User: The target is a DUF1400 domain-containing protein from unclassified Spirulinaceae.

Target sequence: MGRPTRLPLLLLMLTGMSPAIATPAQANTAAASEPAFKHLLRALRFSQGEFSLILADCPDAEQRCHLTHQLRERLSHRLQDVTLPISASTLLSSLQSALNHPGDPDAVMVSGLEQVEDVVAVLCAANLTRNDLRRCCPLPLVLWVTPEILRLLKRLAPDLSSWAAPVIRFA

Starting binder sequence: SRRRRLLRRAYRAYRRYRRRYGSEDEDDFQLMENFMQPYNPEQDEDYEEEDDEDEYQKFRVLLLQYLLQ

In silico complex, binder last:
């Protein structure tokens, strides 16, 4: 629920402020307003070739789509999107199905946990099969989460959660 | 030591990445170089690496905590 980024740009243009005068303070503010994207980019770059569980909290699907587009522009990495079906019973089966495809991705990004009919079953199964998840996916694994899914993950999948990087929040 | 073995494994992964992306994003590479600074690959005398995968994954969490500061 953030304001559109166009409003800050438009306001700057309308004020006629010199970029040299305003730039040091506003540049620091702008860099601080993008730390989540910088962190996600860094996590993906430095986890190449390794299983790393990355949690990205971005409830807004339009924003996730925008972020994924930006990631593809900034990375030469092949990013595999996996959208969980509403009827998903395990995360492992969705990953196995996606990774058996001849695409040879460099990272996997999973979305749709918040739309799964029985997400409790999915998270409990993911905790029990965490070693199979790691073996199946020797790549960075990004889970797009919401605050509700994150709370469930911590409660229902504590062992899997012990392998998770710090949550990256885009809210 | 255990920490040295974990660092060695993370260093090898980093070196593979570094070779492919050279000078790209120098600030990020400097951050990783600072994390790896205690590890000296020339003093690595033991070839046998049998890390507990749970232990290594938890070590990667520490690495990512450092990188996401």
């Amino acid at each position: 629920m953030g304001r559109p980024t166009r409003l800050p740009l438009l306001l700057l243009m309308l004020t006629g402020m010199s970029p040299a005068i305003a730039t040091p303070a506003q540049a620091n503010t702008a860099a601080a307003s993008e730390p989540a994207f910088k962190h996600l980019l860094r996590a993906l770059r430095f986890s190449q070739g390794e299983f790393s569980l990355i949690l990205a909290d971005c409830p807004d699907a339009e924003q996730r789509c925008h972020l994924t587009h930006q990631l593809r522009e900034r990375l030469s990495h092949r990013l595999q999107d996996v959208t969980l079906p509403i009827s998903a019973s395990t995360l492992l089966s969705s990953l196995q199905s996606a990774l058996n495809h001849p695409g040879d991705p460099d990272a996997v990004m999973v979305s749709g946990l918040e739309q799964v009919e029985d997400v409790v079953a999915v998270l409990c199964a993911a905790n029990l099969t965490r070693n199979d998840l790691r073996r199946c996916c020797p790549l960075p694994l990004v889970l797009w989460v919401t605050p509700e899914i994150l709370r469930l993950l911590k409660r229902l999948a504590p062992d899997l959660s012990s392998w998770a990087a710090p949550v990256i929040r885009f809210a | 030591s255990r920490r040295r073995r974990l660092l060695r494994r993370a260093y090898r992964a980093y070196r593979r990445y570094r070779r492919r992306y050279g000078s790209e994003d120098e600030d990020d590479f400097q951050l990783m170089e600072n994390f790896m600074q205690p590890y000296n690959p020339e003093q690595d005398e033991d070839y046998e690496e049998e890390d507990d995968e749970d232990e290594y994954q938890k070590f990667r969490v520490l690495l990512l905590q450092y990188l996401l500061q």

Expert: All structures and binding effects here are computed estimates, which only experiments could confirm.

User: Does a binder with glutamine in place of Arg3, serine in place of Pro38, phenylalanine in place of Gln57 and arginine in place of Gln65 bind better?

Expert: Yes, it is predicted to, and it becomes the reference. Phe57 inherits glutamine's place against target Phe51, Arg134 and Trp163, a partly aromatic patch that plausibly suits a ring. Gln3 gains hydrogen bonds to the target backbone at Arg45 and Phe46, Arg65 stays against target Pro166, and Ser38 makes no lasting contact. The binder also repositions, bringing its Leu6 and Leu7 onto target Leu14. No single edit can take the credit.

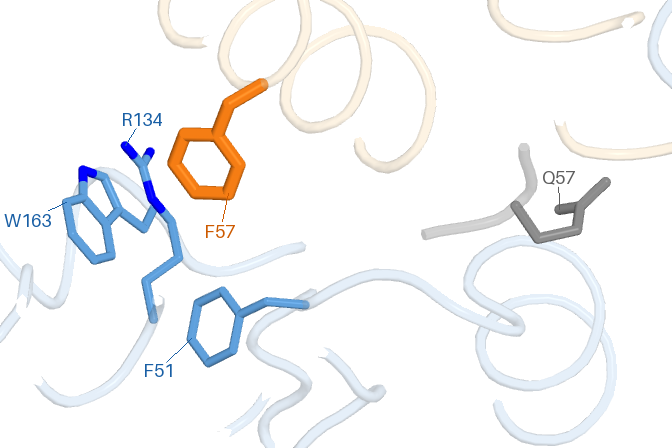
Phenylalanine (orange) in place of Gln57 (gray), with target Phe51, Arg134 and Trp163 (blue). Only one of the repeated predictions is pictured each time, with dashes for its possible hydrogen bonds; the discussion ignores those that don't recur across predictions.

User: Is the mutant with proline in place of Gln37 worse than the reference?

Expert: Yes, it is predicted to be far worse. Gln37 only grazes the target, so its contacts explain little. Proline may distort the second helix: the binder moves, and its Gln3 loses those backbone hydrogen bonds.

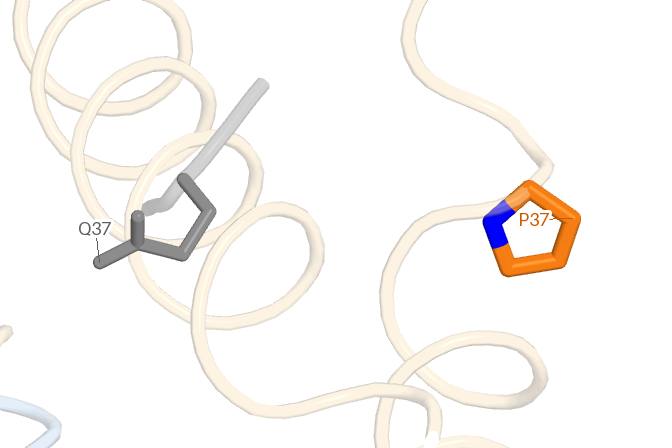
Proline in place of Gln37, with no target residue close enough to draw.

User: Would histidine in place of Gln30, tryptophan in place of Met36, aspartate in place of Leu67 and asparagine in place of Gln69 tighten or loosen the grip?

Expert: Loosen it greatly, by prediction. Asp67 gains a salt bridge to target Arg42 but gives up leucine's contact with Phe46, and a charge may sit poorly on that oily surface. Trp36 reaches more target leucines than methionine does, while His30 and Asn69 make no stable contact. The blame cannot be divided.

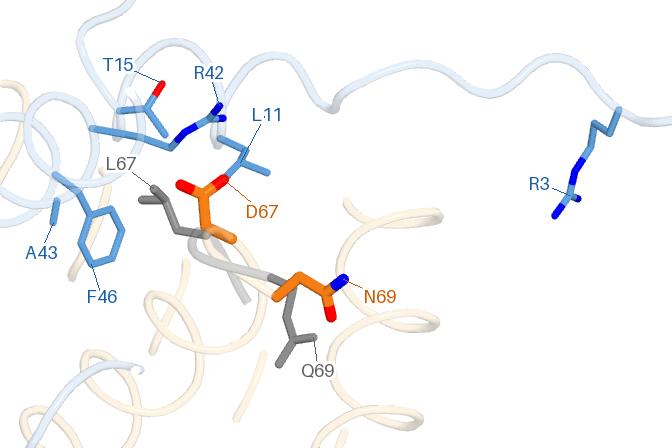
Aspartate in place of Leu67 and asparagine in place of Gln69, with target Leu11, Arg42 and Phe46.

User: Does alanine in place of Leu67 enhance binding?

Expert: No, predicted binding is about the same, so the reference stays. Alanine loses target Leu11 but still meets Phe46 and keeps the backbone hydrogen bond to Arg42. Leucine's bulk seems dispensable here.

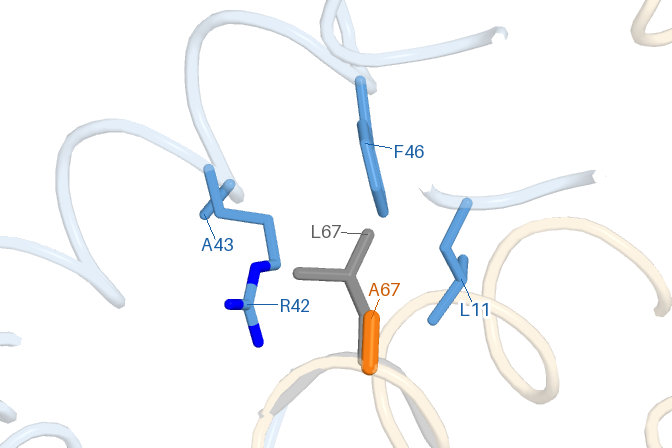
Alanine in place of Leu67, with target Leu11, Arg42 and Phe46.

User: Is binding worse with lysine in place of Arg60?

Expert: Yes, the prediction is much worse. Lysine keeps the salt bridge to target Glu50 but loses the hydrogen bonds to Ser52 and the Phe51 backbone, and the binder shifts. Arginine's branched tip can hold several partners at once, so charge alone appears insufficient in this setting.

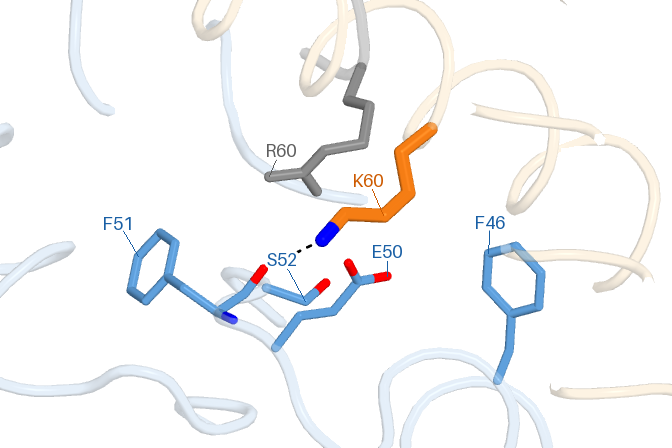
Lysine in place of Arg60, with target Glu50, Phe51 and Ser52.

User: Would alanine in place of Met36 tighten or loosen the grip?

Expert: Neither, likely, and the reference is kept. Methionine lies against target Pro8 and Leu10, whereas alanine just brushes Pro8. Those contacts seem to add little, or new ones elsewhere compensate.

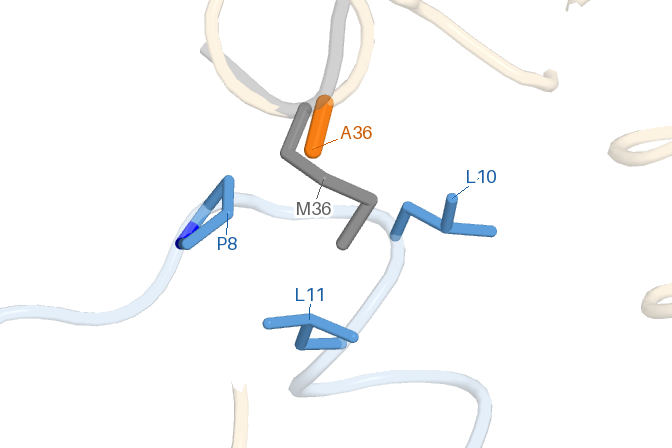
Alanine in place of Met36, with target Pro8, Leu10 and Leu11.

User: Does valine in place of Arg60 improve binding?

Expert: No, it is predicted to reduce binding sharply, leaving no reliable binding arrangement. Short, nonpolar valine can supply neither the salt bridge to target Glu50 nor arginine's hydrogen bonds, which probably explains the loss.

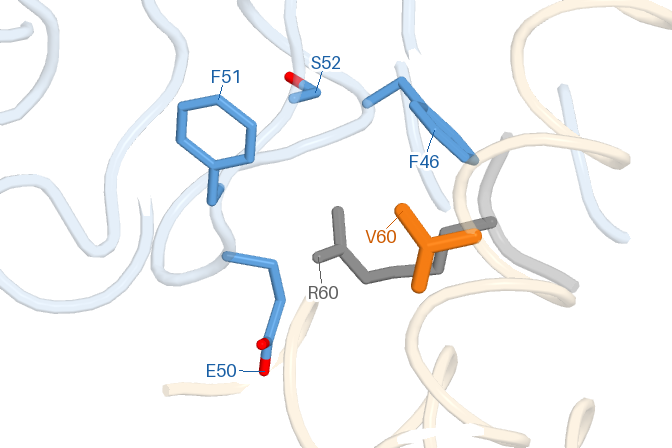
Valine in place of Arg60, with target Glu50, Phe51 and Ser52.

User: Is the mutant worse with glutamate in place of Gln3, proline in place of Phe57, asparagine in place of Leu64 and glutamine in place of Leu67?

Expert: Yes, far worse by prediction, with no trustworthy complex to inspect. In the reference, Leu64 covers target Ala43, Phe46 and Ala165. Polar side chains at 64 and 67 may suit that face poorly, and proline could kink the third helix, but neither cause is isolated.

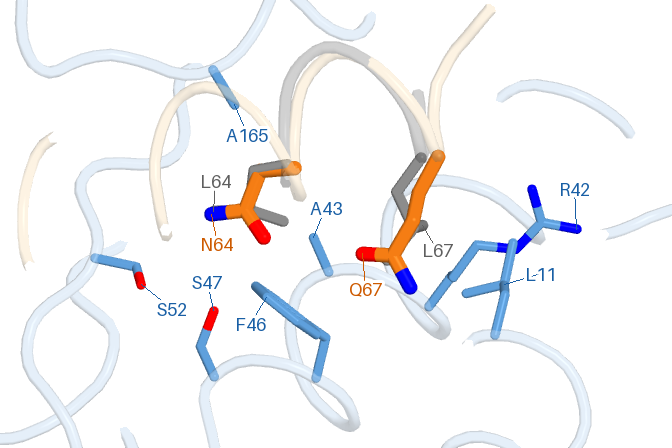
Glutamine in place of Leu67 and asparagine in place of Leu64, overlaid on the reference, with target Ala43, Phe46 and Ala165.

User: Would arginine in place of Tyr39 tighten or loosen the hold?

Expert: Loosen it considerably, the predictions say. This loop tyrosine rests on target Leu10, while arginine finds no lasting partner and the binder moves. The ring probably helps secure the loop to a hydrophobic surface.

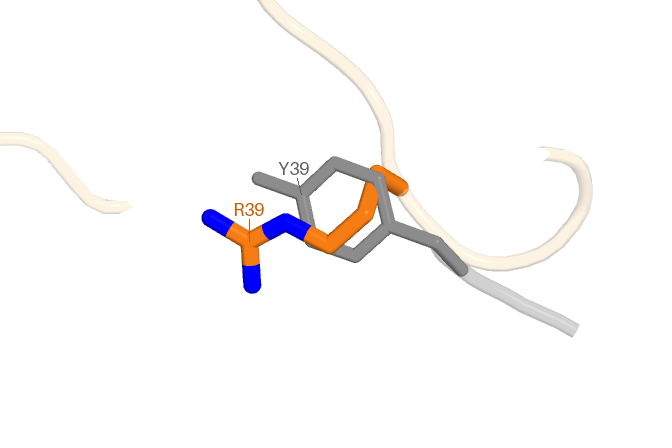
Arginine in place of Tyr39, with no target residue close enough to draw.

User: Does methionine in place of Ala10 enhance binding?

Expert: Yes, it is predicted to, and this mutant becomes the reference. Alanine touches target Leu10, whereas the longer methionine reaches Leu14, joining binder Leu6 and Leu7. It plausibly fills out that hydrophobic cluster.

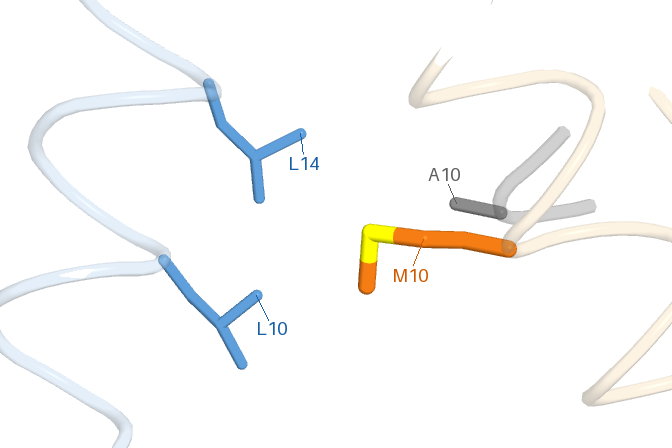
Methionine in place of Ala10, with target Leu10 and Leu14.

User: Is binding worse with asparagine in place of Leu6, alanine in place of Pro41, valine in place of Tyr66 and lysine in place of Leu68?

Expert: Yes, it is predicted to be far worse, and the binder cannot be placed with confidence. All four original residues meet nonpolar target side chains: Leu6 at Met13 and Leu14, Pro41 at Leu10, Tyr66 at Leu7, and Leu68 at Pro166 and Ile168. Disturbing them together may remove too much packing.

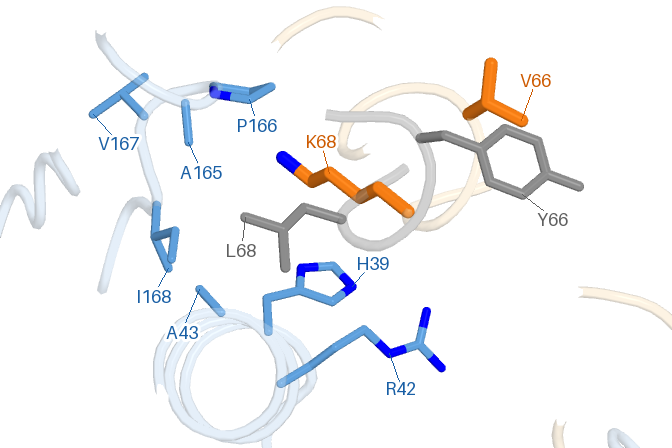
Lysine in place of Leu68 and valine in place of Tyr66, with target His39, Arg42, Pro166 and Ile168.

User: Would tyrosine in place of Gln3, Asn40 and Pro41, plus threonine in place of Arg4, tighten or loosen the grip?

Expert: Loosen it markedly, as modelled. Tyr3 loses glutamine's hydrogen bonds to the target backbone, and Thr4 trades a salt bridge to target Glu50 for a hydrogen bond to the Gln48 backbone. Neither loop tyrosine engages, and the first helix slips off target Leu14. Any of these could contribute.

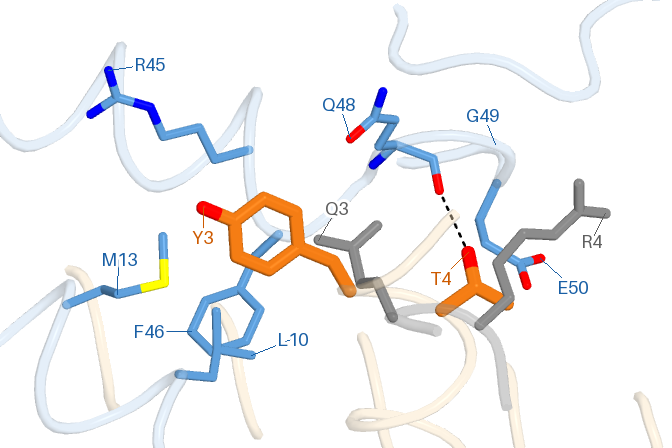
Tyrosine in place of Gln3 and threonine in place of Arg4, with target Arg45, Gln48 and Glu50.

User: Does arginine in place of Lys58 strengthen binding?

Expert: No, predicted binding is essentially unaltered, and the reference stands. Lysine has no lasting contact and arginine only skims target Trp163, as fits a position at the rim.

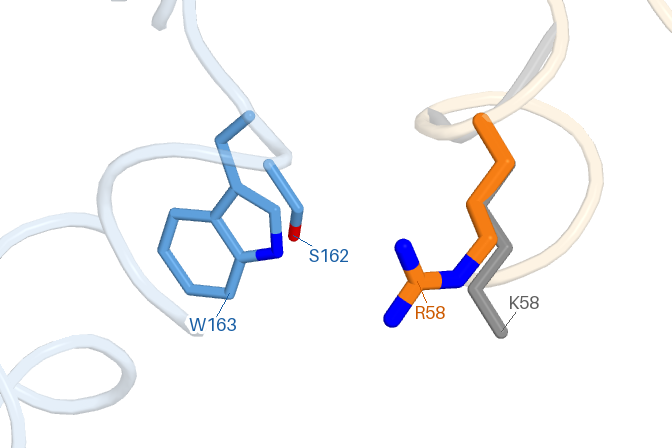
Arginine in place of Lys58, with target Ser162 and Trp163.

User: Is the mutant worse with aspartate in place of both Glu42 and Tyr56, alanine in place of Leu67 and arginine in place of Leu68?

Expert: Yes, the computed result is far worse, with no dependable complex. Tyr56 hydrogen-bonds to target Glu50, which aspartate might repel, and Arg68 could bring like charge near target Arg42. Binder Glu42 has no regular contact, and Ala67 is tolerated alone in the earlier reference, so those two are weaker suspects.

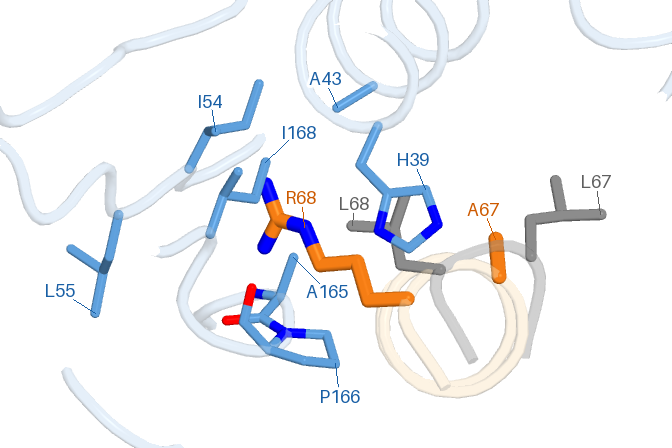
Alanine in place of Leu67 and arginine in place of Leu68, overlaid on the reference, with target His39, Pro166 and Ile168.

User: Would lysine in place of both Leu7 and Arg60, isoleucine in place of Phe57 and serine in place of Leu68 tighten or loosen the grip?

Expert: Neither, by prediction, so the reference stays. Lys7 loses target Leu14 but gains a salt bridge to Glu50 and a hydrogen bond to the Phe46 backbone. Ile57 keeps phenylalanine's partners, and Ser68 trades most of leucine's packing for a hydrogen bond to target Arg42. Lys60 now holds the target's Phe51 backbone as well as Glu50. Such compensation may explain why lysine is tolerated here but costly alone.

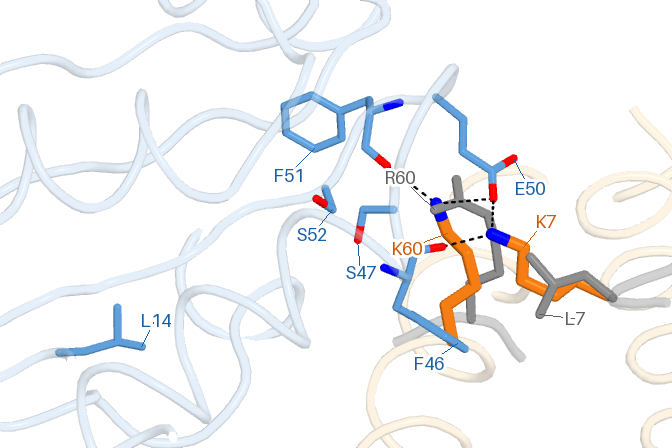
Lysine in place of Arg60 and Leu7, with target Phe46, Glu50 and Phe51.

User: Does binding improve with leucine in place of Arg4, isoleucine in place of Leu6, asparagine in place of Arg65 and methionine in place of Leu67?

Expert: No, it is predicted to fall steeply. Leu4 cannot form the salt bridge to target Glu50, Ile6 loses target Met13, and Met67 lacks the backbone hydrogen bond to target Arg42. Asn65 still meets target Pro166, but binder Met10 leaves target Leu14. The losses may add up.

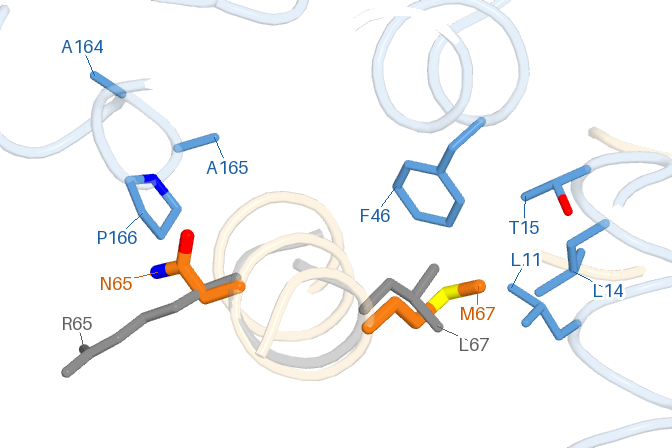
Methionine in place of Leu67 and asparagine in place of Arg65, with target Leu14, Phe46 and Pro166.

User: Is binding worse with methionine in place of Gln3, lysine in place of Arg60, serine in place of Leu64 and valine in place of Arg65?

Expert: Yes, much worse by prediction, and no convincing complex emerges. Methionine lacks glutamine's hydrogen-bonding amide, serine offers target Phe46 little nonpolar surface, and Lys60 can be costly alone. Their shares, and that of valine at the target Pro166 contact, remain unknown.

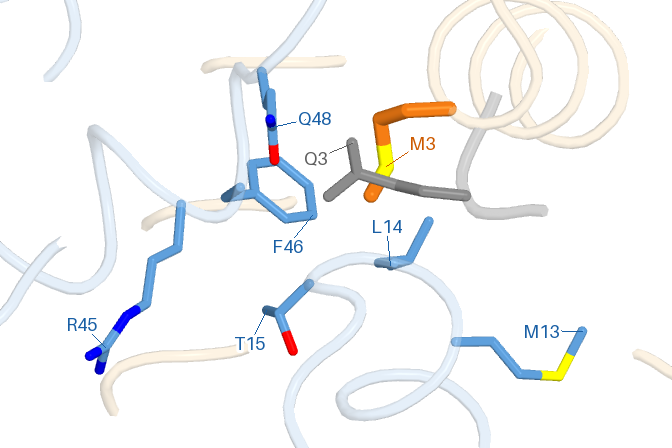
Methionine in place of Gln3, with target Leu14, Arg45 and Phe46.

User: Which design is best overall, and what does this target want?

Expert: The best carries Gln3, Met10, Ser38, Phe57 and Arg65, and is predicted to bind far better than the start, with a confidently modelled interface.

Final sequence: SRQRRLLRRMYRAYRRYRRRYGSEDEDDFQLMENFMQSYNPEQDEDYEEEDDEDEYFKFRVLLLRYLLQ

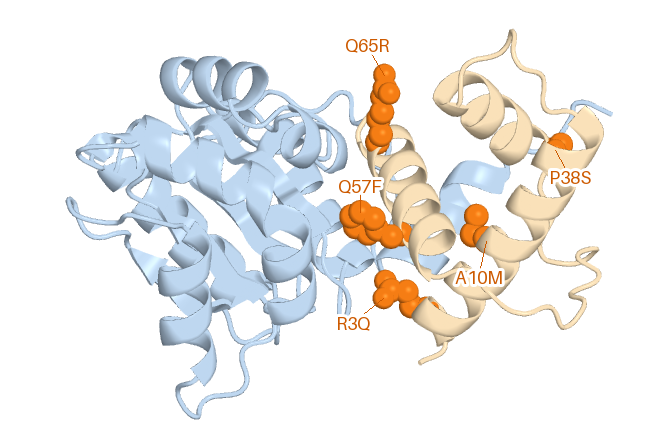
The final complex, target pale blue and binder pale orange, with side chains that differ from the start as orange spheres.

The predictions favor hydrophobic cover for target Leu10, Leu14 and Phe46, supplied by binder Leu6, Met10, Tyr39 and Leu64, and a sizeable nonpolar residue at binder position 57 against target Phe51 and Trp163. Around target Glu50 they favor positive charge and hydrogen-bond donors, above all binder Arg60, accompanied by Arg4 and Tyr56, with Gln3 holding the nearby target backbone. Single edits most clearly support Met10, Tyr39 and Arg60, while the rest relies on contacts and combined edits.

Binder positions 36 and 67 accept alanine, and 58 accepts arginine. The predictions argue against proline at 37, arginine at 39, valine or uncompensated lysine at 60, and stripping several hydrophobic contacts at once.